# Designing a minibinder for a bacterial YbbR-like domain protein

The target was a bacterial YbbR-like domain-containing protein: MSTRDFVRRHVFHNLTLKLTSILLATGLWLAVASSPSSEVALDVAIIFRNMPPELEISSENIPSVQIRVRGPERVVRRLQPSDVHAEIDLKDMKPGEHSFDLTKAIGVPDRLEIAQVVPSEVRIQLDTRATRWVPVRPRVVGSFPEGYHLAATRPDPDRVQIIGPTKEIAAVDAAITDPIDVSGVLDSMTVMRPAYVSDPLIQVTGPHPIRITITVEKDKTSSSGNSDSSKPASNKSE

The starting design was a 73-residue minibinder: QFYALFYYFVHSGDPEQGFRYLRLALRQAIKNDEARRAFKMVNRFYRRYVKNGDEEHARRFEQLLRFLKRRIQ

The site examined here was mostly strands and loops, including target residues 45–64 and 194–208, along with Arg129, Arg139, Glu168 and Asp178. All structures and binding effects were computed rather than measured, so they may be mistaken.

## Trial 1: p.His11Ile + p.Phe61Leu

Predicted affinity rose with these replacements in binder helices 1 and 4, and the pair became the current lead. The starting design had lacked a reliable docked position. Neither Ile11 nor Leu61 touched the target consistently, so direct contacts did not explain the change.

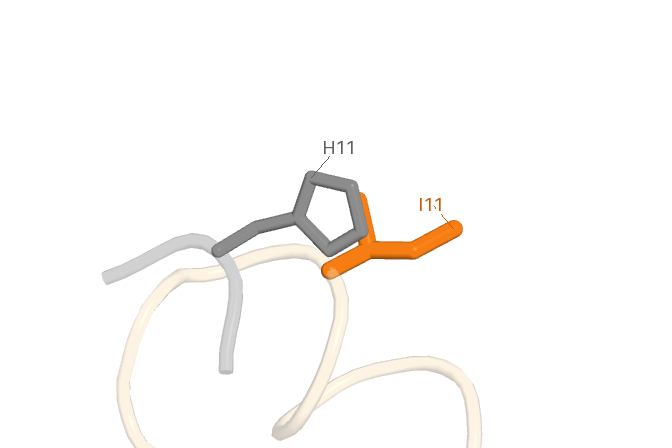
The p.His11Ile replacement, with no target residue near enough to draw; close-ups show old side chains in gray, new ones in orange and target residues in blue. Each close-up shows one of several predicted models, with close polar atoms joined by dashes; the description keeps to bonds found in a majority of the models.

## Trial 2: p.Arg23Trp + p.Leu24Arg

This helix 2 pair brought a large predicted loss. In the current lead, binder Arg23 formed a salt bridge with target Glu56, while Leu24 rested against target Ile57 and Ile62. The variant could not be placed confidently. Removing a paired charge and putting another against hydrophobic side chains were both plausible causes.

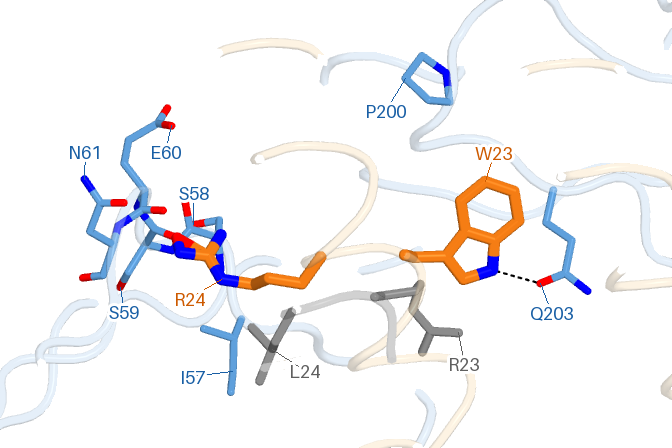
The p.Arg23Trp + p.Leu24Arg replacements, with target Ile57, Glu60 and Pro200.

## Trial 3: p.Arg23Phe + p.Arg60Phe

Predicted affinity fell sharply, and the docking became uncertain. Phenylalanine could not reproduce binder Arg23's salt bridge to target Glu56. Arg60, in helix 4, had only grazed target Gln203, which made position 23 the likelier cause, though it was not tested alone.

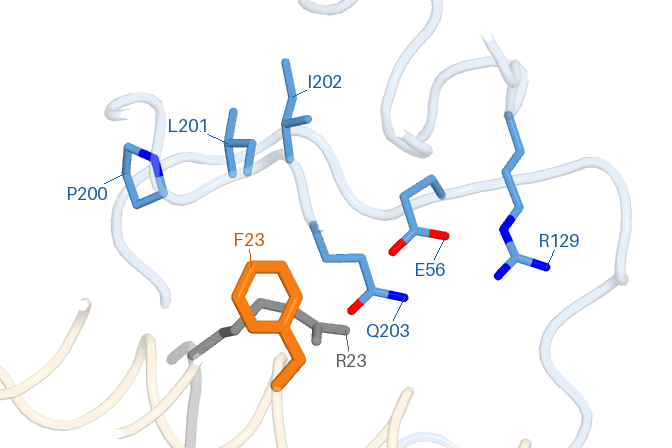
The p.Arg23Phe replacement, with target Glu56, Pro200 and Leu201.

## Trial 4: p.Glu16Met + p.Arg60Asp

These replacements were predicted to be harmful. In helix 2, Met16 gave up a faint contact with target Arg129, while Asp60 brushed target Gln203 as arginine had. Elsewhere, binder Arg20 and Arg23 traded their salt bridges with target Glu56 for backbone hydrogen bonds, and Leu24 left target Ile62, suggesting an indirect cost.

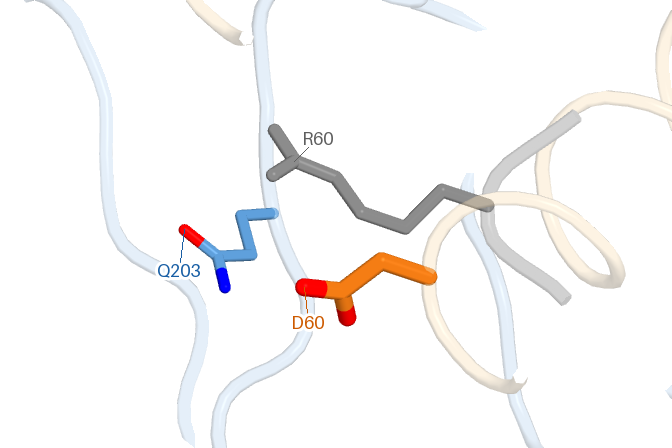
The p.Arg60Asp replacement, with target Gln203.

## Trial 5: p.Gln1Met + p.Phe67Trp

Predicted affinity was lower, and no dependable arrangement of the complex emerged. The binder's N-terminal Gln1 had touched target Ala45, and Phe67 in helix 4 had lain against target Pro200. Tryptophan may have been too bulky for that spot.

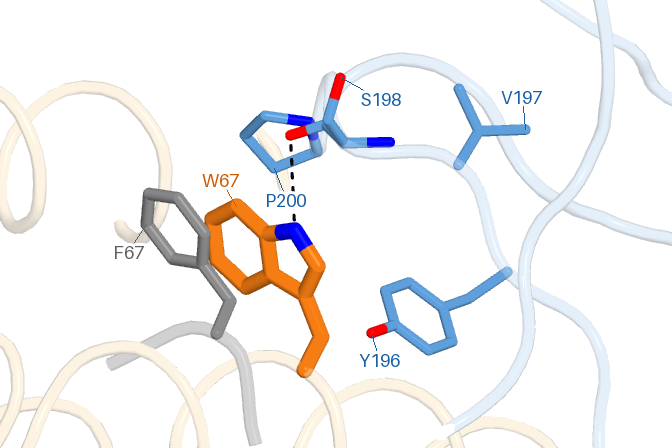
The p.Phe67Trp replacement, with target Tyr196, Val197, Ser198 and Pro200.

## Trial 6: p.Ala4Pro + p.Arg70Asp

The result was a large predicted gain, and this design became the current lead. Position 4, in helix 1, made no lasting target contact before or after. In helix 4, Arg70 had made none either, but Asp70 formed a salt bridge with target Arg139 and both hydrogen-bonded to and packed against Tyr196, despite the like charge of target Asp178 nearby.

Binder Gln63 also engaged target Val204, and Phe67 reached target Asp199. The charge reversal seemed the likelier contributor, although a share for proline could not be excluded.

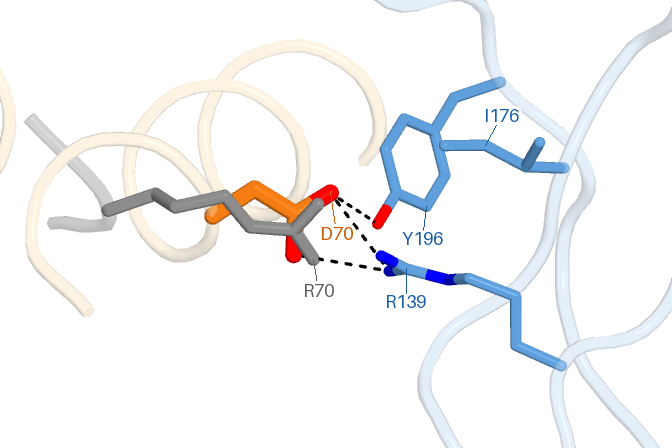
The p.Arg70Asp replacement, with target Arg139, Ile176 and Tyr196.

## Trial 7: p.Tyr21Phe + p.Arg66Lys

Predicted affinity fell with these conservative replacements. In helix 2, Phe21 still packed against the target but lacked the hydroxyl through which Tyr21 had bonded to the backbone of target Ile46 and Phe48. In helix 4, Lys66 kept the salt bridge to target Asp178 but lost contact with Pro194. Either change could have mattered.

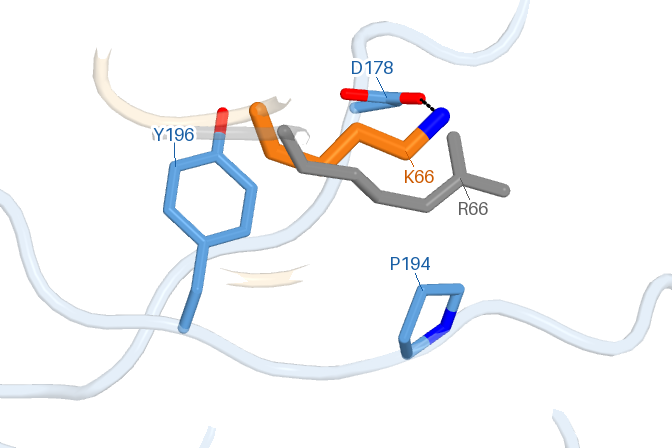
The p.Arg66Lys replacement, with target Asp178, Pro194 and Tyr196.

## Trial 8: p.Gln63Phe + p.Arg66Glu

This helix 4 pair was predicted to be very harmful. Binder Gln63 had packed against target Tyr196 and Val204 and hydrogen-bonded to the latter's backbone; Phe63 lay against Pro194 and His208 instead. Glu66 turned the salt bridge with target Asp178 into a meeting of negative charges, which probably added to the cost.

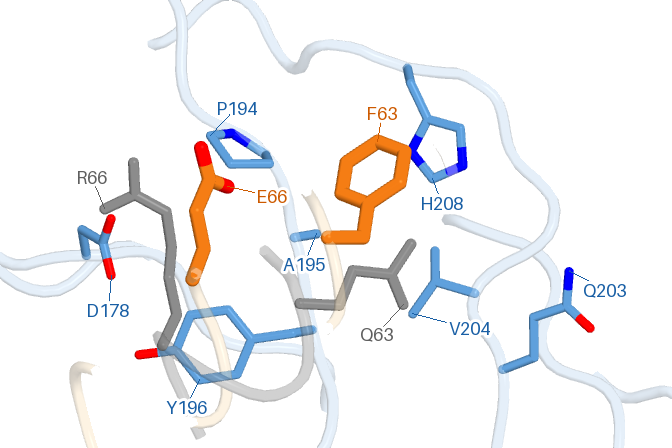
The p.Gln63Phe + p.Arg66Glu replacements, with target Asp178, Tyr196, Val204 and His208.

## Trial 9: p.Arg23His + p.Arg27Phe

Predicted affinity was much lower with these helix 2 replacements. His23 hydrogen-bonded to the backbone of target Pro200 but lost the salt bridge to Glu56. Phe27 packed against target Glu60, Pro200 and Leu201, giving up arginine's salt bridge to Glu168 and hydrogen bond to the Ser58 backbone. Rings apparently could not substitute for long cationic side chains on this acidic surface.

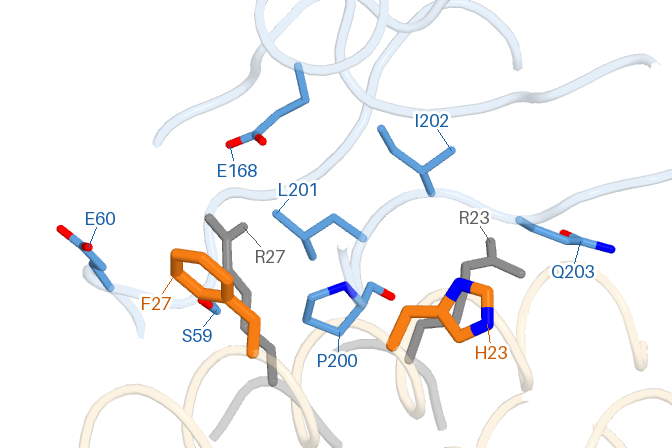
The p.Arg23His + p.Arg27Phe replacements, with target Glu60, Glu168, Pro200 and Leu201.

## Trial 10: p.Gln17Val + p.Arg27Lys

A large predicted loss followed. In helix 2, Val17 had no amide to maintain Gln17's hydrogen bond to the backbone of target Phe48. Lys27 preserved the salt bridge to target Glu168 but not the bond to Ser58, and binder Arg23 lost its pairing with target Glu56. Keeping the charge at 27 was not enough in this combination.

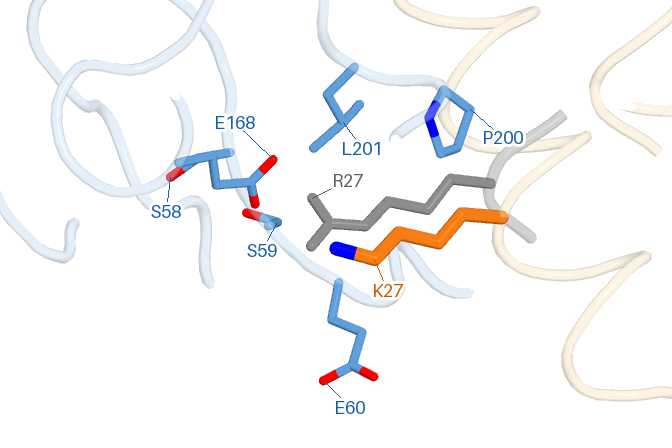
The p.Arg27Lys replacement, with target Ser58, Glu168, Pro200 and Leu201.

## Trial 11: p.Gln63Ala + p.Asp70Ala

With both helix 4 side chains shortened, predicted affinity fell steeply. Ala63 lost the hydrogen bond to target Val204, and Ala70 lost the salt bridge to target Arg139 and the hydrogen bond to Tyr196. Both only skimmed the surface, suggesting that at least one of these polar side chains was an important anchor.

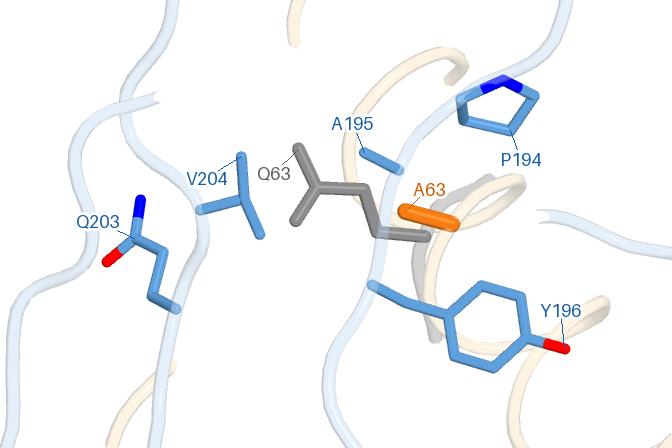
The p.Gln63Ala replacement, with target Pro194, Tyr196 and Val204.

## Trial 12: p.Leu26Tyr + p.Lys31Ala

These helix 2 replacements were predicted to be strongly harmful, and the binder's placement became unreliable. Leu26 had lightly touched target Pro200, where tyrosine may have been too large. Ala31 also removed a salt bridge to target Glu60.

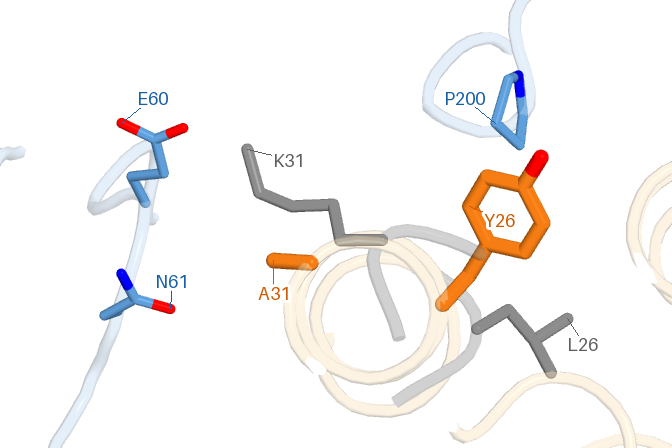
The p.Leu26Tyr + p.Lys31Ala replacements, with target Glu60, Asn61 and Pro200.

## Trial 13: p.Leu26Val + p.Phe67Ile

Predicted affinity was higher, and this pair was carried forward in the current lead. Val26 packed against target Pro200, which leucine had only brushed. Where Phe67 had covered target Ser198, Asp199 and Pro200, Ile67 contacted Tyr196, Val197, Ser198 and Pro200. Smaller branched side chains may have fitted this loop more closely, consistent with the predicted losses in the pairs containing Tyr26 or Trp67.

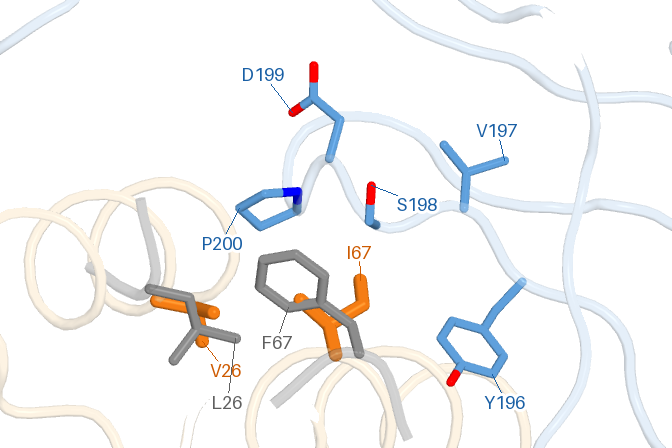
The p.Leu26Val + p.Phe67Ile replacements, with target Tyr196, Val197, Ser198 and Pro200.

## Trial 14: p.Gln17Asn + p.Leu24His

Predicted affinity was about the same, so the current lead stayed. Asn17 retained the hydrogen bond to the target's Phe48 backbone. His24 kept leucine's contacts with target Ile57 and Ile62, adding Leu201 and a hydrogen bond to the Ile57 backbone. Binder Tyr21 shifted its packing from target Phe48 to Ile62.

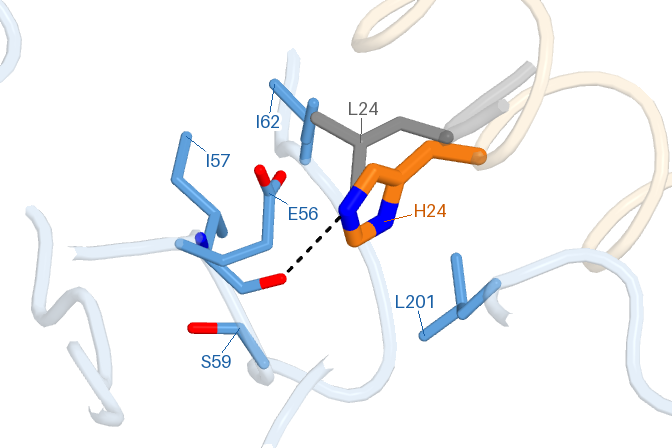
The p.Leu24His replacement, with target Ile57, Ile62 and Leu201.

## Trial 15: p.Tyr8His + p.Arg66Leu

This pair was predicted to be harmless but offered no clear advantage, and it was not kept. Position 8, in helix 1, had no persistent target contact with either residue. Leu66 maintained the packing against target Asp178, Pro194 and Tyr196 without arginine's salt bridge. Binder Lys69 paired with Asp178 instead, perhaps compensating.

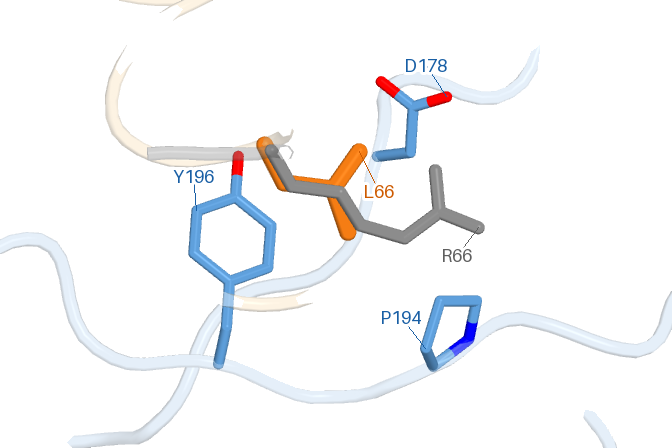
The p.Arg66Leu replacement, with target Asp178, Pro194 and Tyr196.

## Trial 16: p.Gln1Ser + p.Leu24His

Predicted affinity held roughly level, leaving the current lead in place. Ser1 dropped glutamine's glancing contacts with target Ala45, Ile62 and Ser64. His24 again packed against target Ile57, Ile62 and Leu201 and bonded to the Ile57 backbone, while binder Arg27 lost its hydrogen bond to target Ser58.

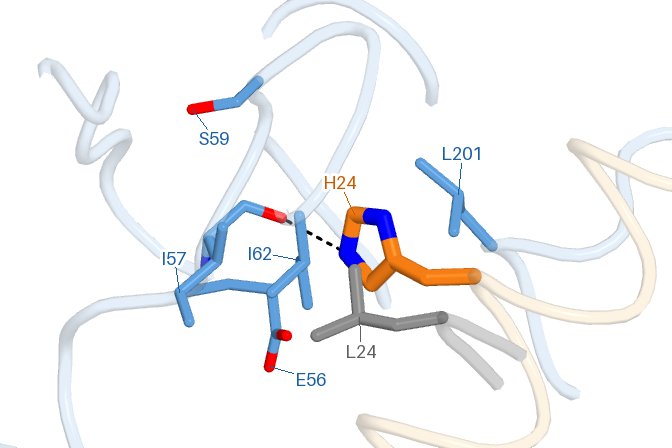
The p.Leu24His replacement, with target Glu56, Ile57, Ile62 and Leu201.

## Trial 17: p.Gln63Asn + p.Arg66Ala

These replacements gave a predicted loss. The shorter Asn63 still touched target Tyr196 but no longer reached Val204. Ala66 also kept only Tyr196, losing target Asp178 and Pro194. Since leucine had been tolerated at 66, lost reach and packing seemed a better explanation than lost charge alone.

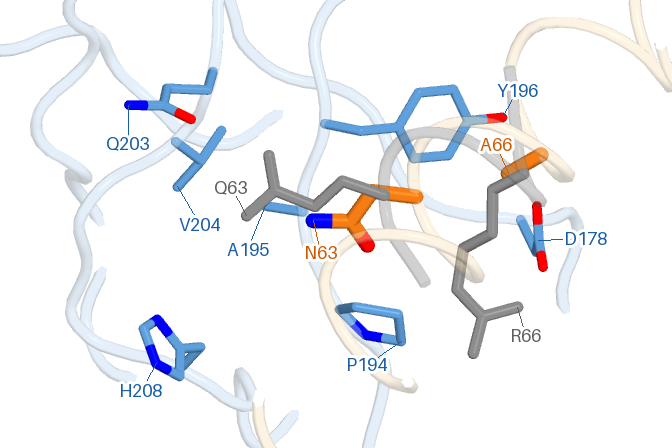
The p.Gln63Asn + p.Arg66Ala replacements, with target Asp178, Pro194, Tyr196 and Val204.

## The best design

The design from trial 13 was the best overall, with a confidently modelled interface and much higher predicted affinity than the start. It carried p.Ala4Pro + p.His11Ile + p.Leu26Val + p.Phe61Leu + p.Phe67Ile + p.Arg70Asp.

Its sequence was: QFYPLFYYFVISGDPEQGFRYLRLAVRQAIKNDEARRAFKMVNRFYRRYVKNGDEEHARRLEQLLRILKDRIQ

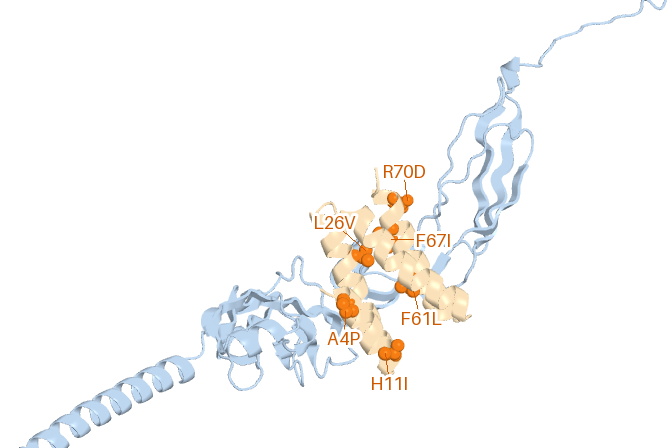
The final complex, with the target in pale blue, the binder in pale orange and side chains that differ from the start as orange spheres.

## What this target wants from a binder

Binder helices 2 and 4 carried most of the interface. Because replacements came in pairs, preferences at single positions remained inferences.

On helix 2, the predictions favored positive charges: Arg20 and Arg23 for target Glu56, Arg27 for Glu60 and Glu168, and Lys31 for Glu60. They also favored hydrogen bonding to the target's Phe48 backbone, through Tyr21 and either glutamine or asparagine at 17. Leucine or histidine at 24 suited target Ile57 and Ile62, and a compact valine at 26 suited Pro200.

On helix 4, they favored Gln63 for its reach to target Val204, arginine or leucine at 66 against Pro194 and Tyr196, Ile67 along target residues 196–200, and Asp70 facing Arg139 and Tyr196.

The predictions argued against aromatic rings at binder positions 23, 26 and 27, arginine at 24, tryptophan at 67, a negative charge at 66 beside target Asp178, and shortening the polar side chains at 63 and 70.